Biochemist: What surface of the target does the binder cover?

Structural biologist: A patch of helices and adjoining loops on a response regulator receiver domain from Hyphomicrobiales. The binder is a nanobody. All structures and outcomes here are computed, with nothing measured.

Biochemist: These are the sequences, numbered sequentially rather than by an antibody scheme.

Target: MKSPILIVEDDTAVRDSLRMVLEIYGYAVEVFASGEALLTYKNLGGSRCVILDVNLPGASGLETLARMHAEKIAIPAIVVSGRANRDARAQAEKLKALAFFDKPIDIDALLTTLHALGT

Starting binder, our first parent: QVKLEESGGGSVQAGGSLRLSCAASGHTYSFYAMGWFRQVPGKEREGVARITIGYDVTWYADSVRDRFTISQDNAKNTVYLQMNSLKLEDTAIYYCTLADNFLSFYDPSSLVWGQGTQVTVSS

Predicted starting complex, target first:
């Protein structure tokens, strides 16, 4: 089984659509509705990449990413924001996110980014 | 054993500014968050702003975004809430809070709470 792409998104329709696209392109995918649920995932540190929506119930996606750093979990992170938010992009950069996308997500750009993780 | 010392409240006319301060002591946490909740009498406490210490990740309630700024002074173990463009609806008791795990912000019984600071905005 390939190491999964993890998706953290509270909107069920968005979450399911993104899973479907990635699975069609051959990625294993696990999905989560909150940062808290992600942080309890036993294979988190062995996963290929996490896609984190900034706007989540409870802890924000950026707070979740900061927690991953504090726990020494070093998988690549892609941050997604549905709101024009200069601070979110700057914070994602400080946390060394692989990429930052505004919603609606440019799927071709996302796939290009995931493909660049390779191999 | 954690102690929060709050200051900076008071009265101001609508459109004005105030700065709240909160100094934390009595802890040895390496990763934690501090922030403010506020309470209008008769209503439930609501989160206003918070910052992760050490990573400078901030969060703001939608009602205060772009008007309030949270920041920290690591040398003094102090966080600040700069409140600009104050409105009548910002009138409340503001409570400094500390969470040793920022995930605890979603369970108020897990937070350390300050005594509260009155902020009053008048027309």
């Amino acid at each position: 089984m390939k190491s999964p792409i993890l998706i953290v998104e509270d909107d069920t329709a968005v979450r399911d659509s993104l899973r479907m696209v990635l699975e069609i392109y051959g990625y294993a995918v696990e999905v989560f509705a909150s940062g808290e649920a992600l942080l309890t995932y036993k294979n988190l540190g062995g996963s290929r990449c996490v896609i984190l929506d900034v706007n989540l119930p409870g802890a924000s996606g950026l707070e979740t990413l900061a927690r991953m750093h504090a726990e020494k979990i070093a998988i690549p992170a892609i941050v997604v924001s549905g709101r024009a938010n200069r601070d979110a992009r700057a914070q994602a950069e400080k946390l060394k996110a692989l990429a930052f996308f505004d919603k609606p997500i440019d799927i071709d750009a996302l796939l290009t980014t995931l493909h660049a993780l390779g191999t | 054993q954690v102690k929060l010392e709050e200051s900076g409240g008071g009265s101001v006319q609508a459109g004005g500014s105030l700065r709240l301060s909160c100094a934390a002591s009595g802890h040895t946490y390496s990763f934690y968050a501090m922030g403010w909740f506020r309470q209008v009498p008769g209503k439930e406490r609501e989160g206003v702003a918070r910052i992760t210490i050490g990573y400078d990740v901030t969060w703001y309630a939608d009602s205060v975004r772009d008007r309030f700024t949270i920041s920290q002074d690591n040398a003094k173990n102090t966080v600040y809430l700069q409140m600009n463009s104050l409105k009548l609806e910002d009138t409340a008791i503001y409570y400094c809070t500390l969470a040793d795990n920022f995930l605890s912000f979603y369970d108020p019984s897990s937070l350390v709470w300050g005594q509260g600071t009155q902020v009053t905005v008048s027309s």

In CDR2, the binder's Tyr55 lies against the target's Ala66, His69 and Ala70, hydrogen-bonding to the Ala70 backbone, while Asp56 pairs with the target's Lys94. Would skipping Y55H with D56S mean missing a better binder?

Structural biologist: No, predicted binding declines sharply, and the model cannot place the variant reliably. A shorter ring and a lost charge could each be responsible.

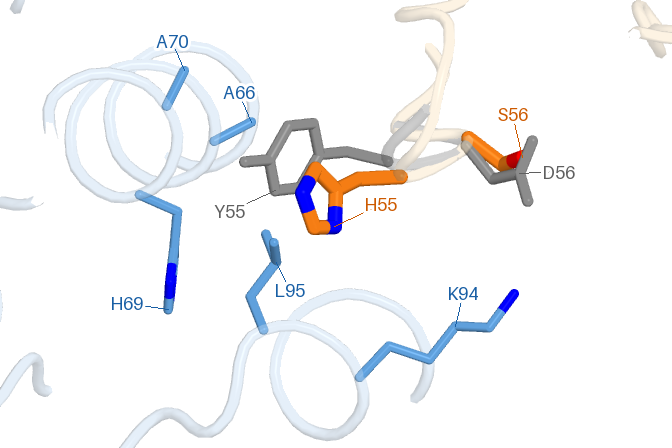
Y55H and D56S overlaid on the parent's pose near Ala70 and Lys94, with old side chains gray, new ones orange and target residues blue. In every panel, a dashed line is a polar contact in that particular model; the text counts only contacts that most of the models share.

Biochemist: Val57, also in CDR2, nestles against the target's Leu62, Glu63 and Leu95. Is predicted binding better after V57K, or not?

Structural biologist: It's far worse, with no dependable pose. Despite the nearby glutamate, a long, charged side chain probably fits badly between the leucines.

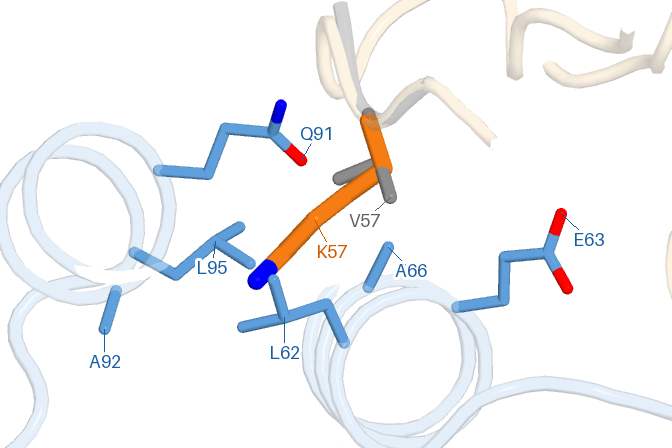
V57K overlaid on the parent's pose near the target's Leu62, Glu63 and Leu95.

Biochemist: CDR2's Thr58 hydrogen-bonds to the target's Gln91, and CDR3's Phe102 covers its Ala59, Glu63, Thr64 and Arg67. What happens to affinity with T58P and F102P?

Structural biologist: Predicted affinity falls steeply, and the placement is uncertain. Proline lacks a backbone NH, a hydroxyl and an aromatic ring, so either site could suffer.

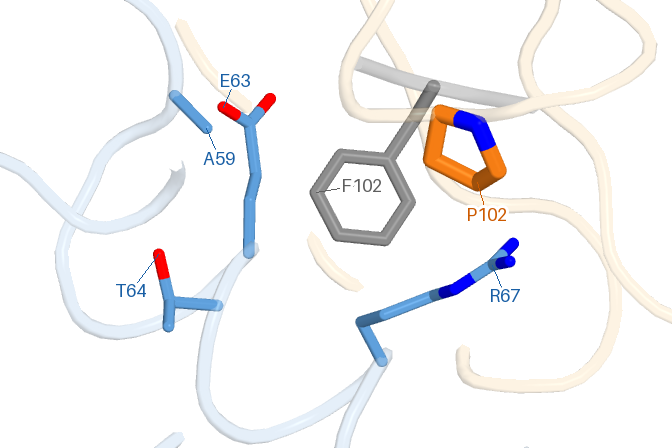
F102P overlaid on the parent's pose near the target's Ala59, Glu63 and Arg67.

Biochemist: Do D56S and F102L, at that Lys94 salt bridge and that aromatic contact, tighten or loosen the modelled complex?

Structural biologist: They loosen it, and no clear pose emerges. Serine has no charge and leucine no flat face, but I can't apportion the loss.

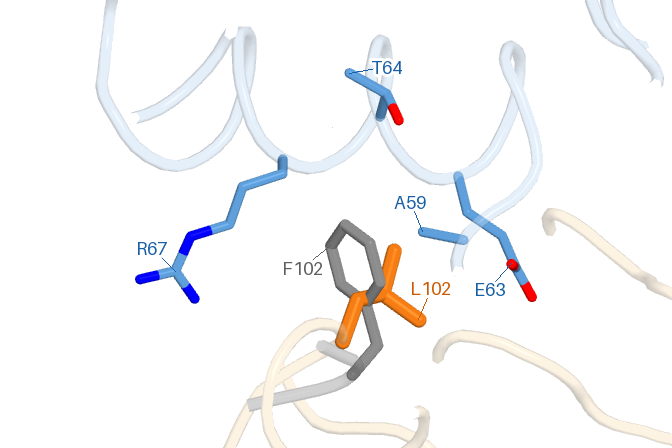
F102L overlaid on the parent's pose near the target's Glu63, Thr64 and Arg67.

Biochemist: CDR3's Tyr106 rests on the target's Gly58 and Ala59 and hydrogen-bonds to Glu63. Is Y106W with F102L an improvement?

Structural biologist: No, a large predicted regression, again without a trustworthy pose. Tryptophan may crowd that loop, though Phe102 is gone too.

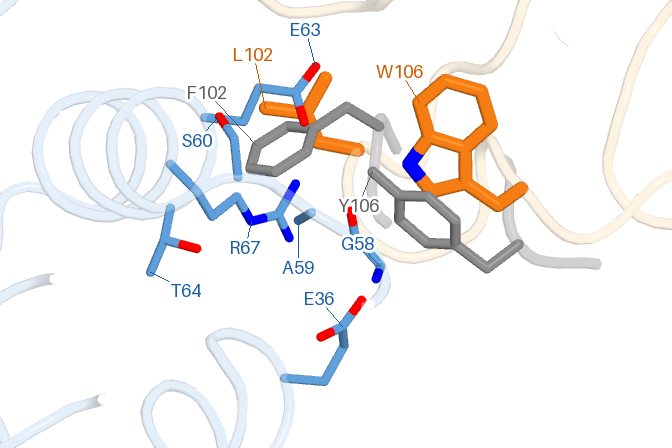
F102L and Y106W overlaid on the parent's pose near the target's Gly58, Ala59 and Glu63.

Biochemist: Leu103 in CDR3 leans on the target's Glu36 and Leu39. How would L103D change engagement?

Structural biologist: It greatly strengthens predicted engagement, and this variant becomes the parent. Asp103 only grazes Glu36, while the binder's Phe105 now meets the target's Glu63. The loop may settle differently, but these contacts don't explain so large a gain.

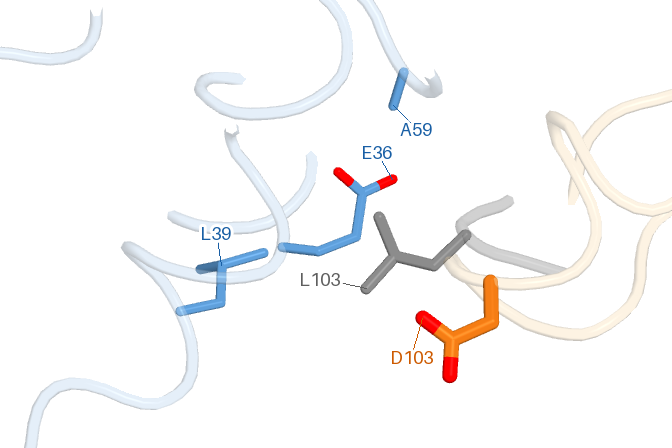
L103D beside the target's Glu36, Leu39 and Ala59.

Biochemist: CDR1's Phe31 sits on the target's Ala66, Arg67 and Ala70. If I drop F31E from the panel, do I miss a better binder?

Structural biologist: No, predicted binding declines. Glu31 hardly reaches Ala70, and the binder's Phe102 loses Glu36, Leu39 and Ala59. Its Asp103 gains a salt bridge to Arg67 and Tyr55 touches His69, which apparently doesn't compensate in this parent.

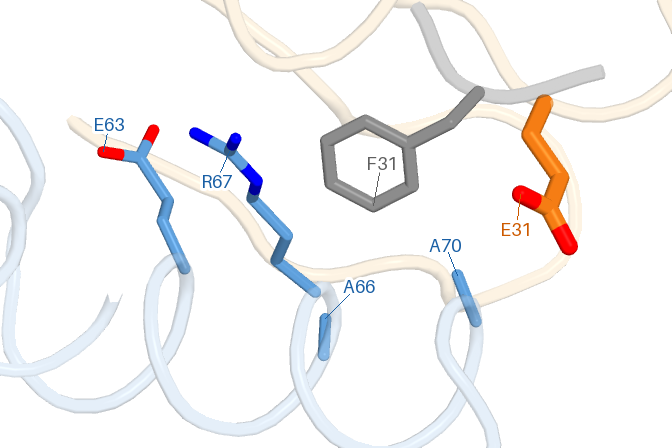
F31E beside the target's Ala66, Arg67 and Ala70.

Biochemist: CDR2's Thr52 just brushes the target's Glu63 and Ala66, and Tyr106 now lies against Glu36 and Gly58. Is binding better after T52V with Y106H?

Structural biologist: Better, yes, in the prediction, so both carry forward. Val52 packs against Glu63, and His106 keeps both neighbours while adding a hydrogen bond to Glu36. Either closer packing or that bond could account for it.

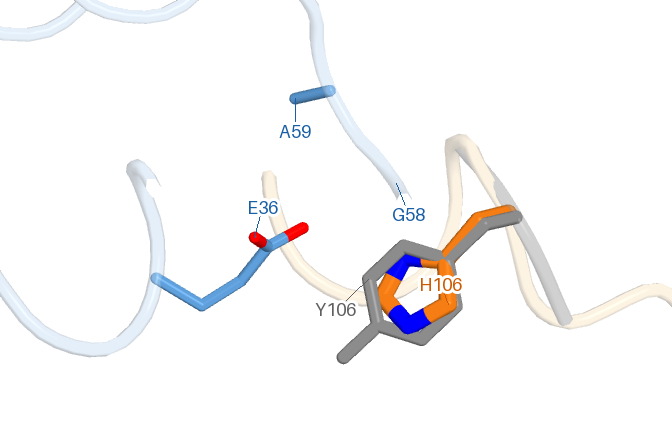
Y106H beside the target's Glu36, Gly58 and Ala59.

Biochemist: The binder's Tyr55 now contacts Ala66 and Ala70, and Asp56 still pairs with Lys94. What happens to affinity with Y55L and D56E?

Structural biologist: Predicted affinity falls a long way. Glu56 keeps the salt bridge, and Leu55 makes a backbone hydrogen bond to Lys94 but retains only Ala66 for packing. The binder's Arg50 also loses packing against Glu63. Preserving charge and hydrophobicity seems insufficient when the shapes change.

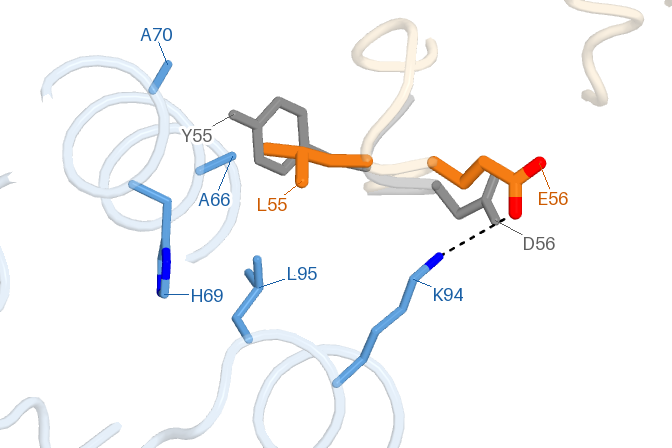
Y55L and D56E beside the target's Ala66, Ala70 and Lys94.

Biochemist: The binder's Thr58 still bonds to Gln91, and Phe102 now spans the target's Gly35, Glu36, Leu39, Ala59, Glu63, Thr64 and Arg67. Do T58P and F102I tighten or loosen the complex?

Structural biologist: They loosen the modelled complex severely, leaving its arrangement uncertain. Branched isoleucine probably covers that surface poorly, but the proline confounds the comparison.

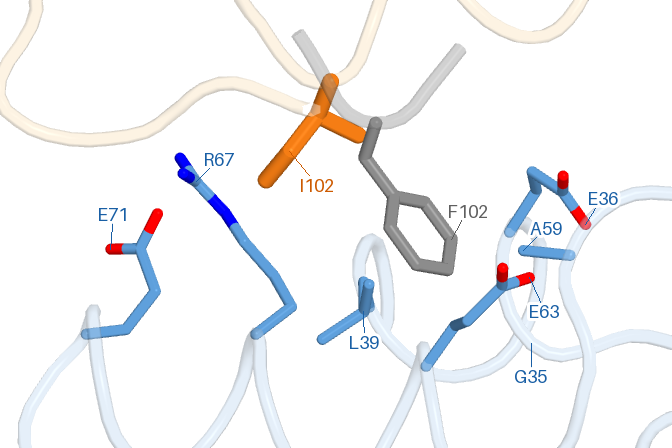
F102I overlaid on the parent's pose near the target's Leu39, Glu63 and Arg67.

Biochemist: Is F102H alone, at that same broad contact, an improvement?

Structural biologist: No, a major predicted regression, with no convincing pose. This isolates the position: a smaller, polar ring won't do, which suggests phenylalanine's broad hydrophobic face matters.

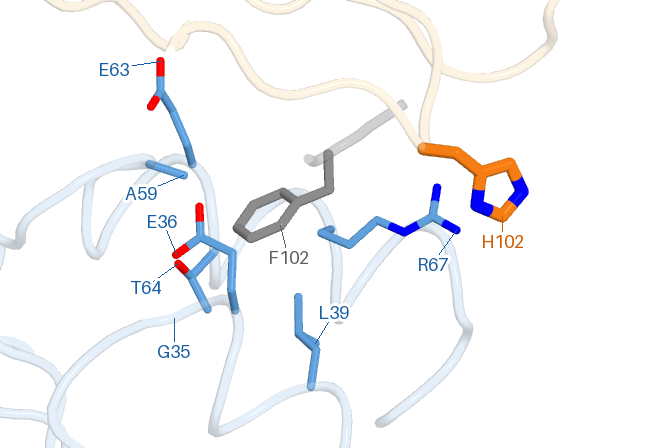
F102H overlaid on the parent's pose near the target's Ala59, Glu63 and Arg67.

Biochemist: The binder's Phe31 still covers Ala66, Arg67 and Ala70, and CDR3's Phe105 touches the target's Ala59 and Glu63. How would F31E with F105Y change engagement?

Structural biologist: It strengthens predicted engagement, giving a new parent. Yet Glu31 only skims Ala70, and Tyr105 makes no lasting contact. Elsewhere, the binder's Tyr55 gains His69 and Leu95 and its Asn101 hydrogen-bonds to Arg67, while Val57 loses Leu95 and Phe102 loses Gly35 and Glu36. The interface seems to resettle. F31E alone hurt earlier, so its effect may depend on F105Y or the intervening T52V and Y106H.

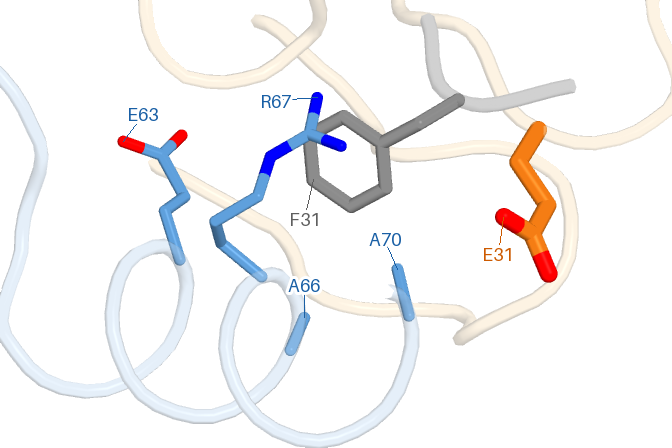
F31E beside the target's Glu63, Ala66, Arg67 and Ala70.

Biochemist: The binder's Tyr55 now packs against Ala66, His69, Ala70 and Leu95 and bonds to the Ala70 backbone. Its His106 touches Gly58 and bonds to Glu36 and the Ala59 backbone. Would skipping Y55F with H106R cost me a better binder?

Structural biologist: No, predicted binding declines heavily. Phe55 keeps the packing and Arg106 lies against Glu36, Pro57 and Gly58, but neither keeps its hydrogen bonds, and Asn101's bond to Arg67 goes too. Some new packing appears elsewhere, so I suspect the lost bonds, without knowing which mutation costs more.

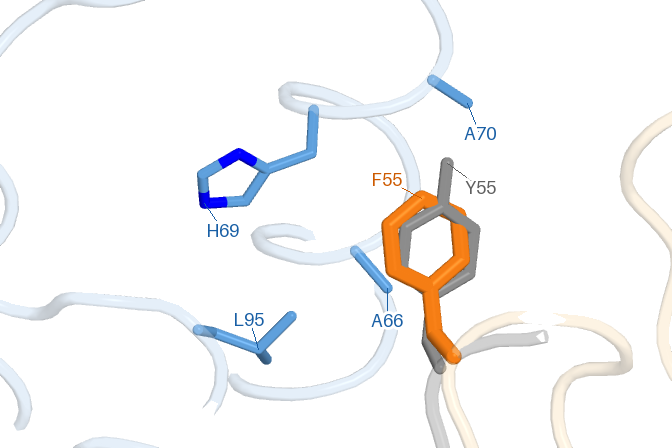
Y55F beside the target's Ala66, His69, Ala70 and Leu95.

Biochemist: The binder's Asp56 holds Lys94 and makes a backbone bond to Gln91, while Phe102 now sits on Ala66, Arg67 and Ala70. Is binding better after D56Y with F102I?

Structural biologist: It's predicted to be much worse, and the pose is unresolved. Removing either the acid or the phenyl ring could explain that.

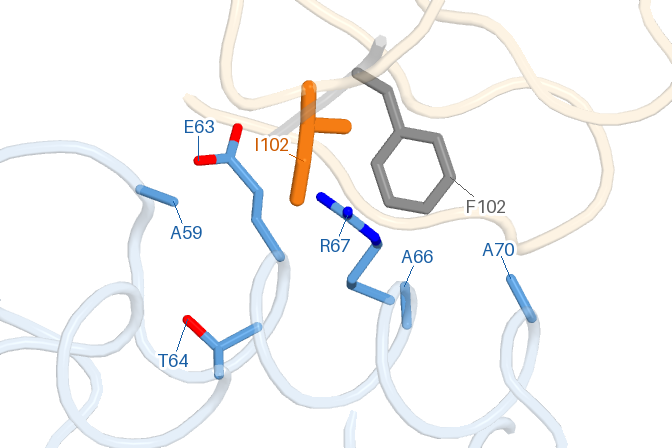
F102I beside the target's Glu63, Ala66, Arg67 and Ala70.

Biochemist: What happens to affinity with Y55D and T58I, where the binder's tyrosine lies along the Ala66 to Ala70 stretch and its threonine bonds to Gln91?

Structural biologist: Predicted affinity drops drastically, with no reliable placement. Aspartate puts charge on a largely nonpolar patch, and isoleucine lacks threonine's hydroxyl; both may contribute.

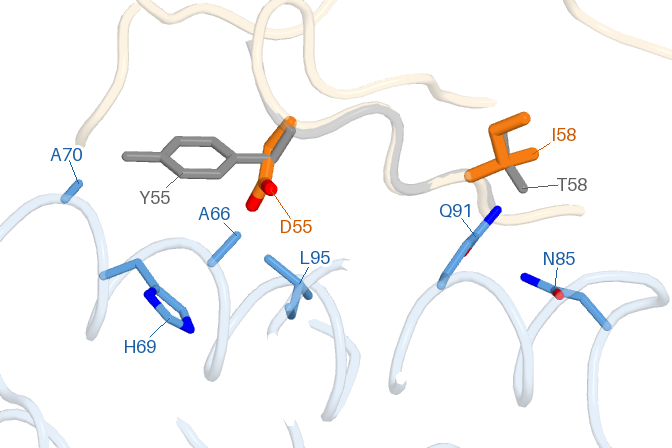
Y55D and T58I overlaid on the parent's pose near the target's Ala66, Ala70 and Gln91.

Biochemist: Which design comes out best?

Structural biologist: The one carrying F31E, T52V, L103D, F105Y and Y106H. It is predicted to bind far better than the start, with a confidently modelled interface.

Final binder: QVKLEESGGGSVQAGGSLRLSCAASGHTYSEYAMGWFRQVPGKEREGVARIVIGYDVTWYADSVRDRFTISQDNAKNTVYLQMNSLKLEDTAIYYCTLADNFDSYHDPSSLVWGQGTQVTVSS

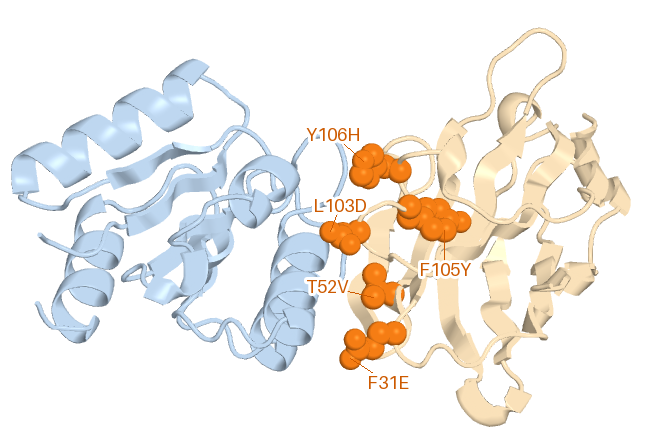
The final complex, with the target pale blue, the binder pale orange and side chains that differ from the start as orange spheres.

Biochemist: So what does this target want from a binder?

Structural biologist: The predictions favor a compact hydrophobic Val57 against the target's Leu62 and Glu63, and a broad phenyl ring at 102 over Ala66, Arg67 and Ala70. Single mutations argue against lysine at the former and histidine at the latter. They also favor aspartate over leucine at 103, which ends up salt-bridged to Arg67.

The final model surrounds these with polar partners: the binder's Tyr55 for the Ala70 backbone and nearby packing, Asp56 for Lys94, Thr58 for Gln91 and His106 for Glu36. Those four were only changed in pairs, so their individual importance is less certain. Its Arg50 and Asp62 pair with the target's Glu63 and Arg83, though neither was varied.

Avoid giving up the ring at 102 or the hydrogen bonds around it, even for similar-looking residues, and treat glutamate at 31 as favored only alongside the other final mutations.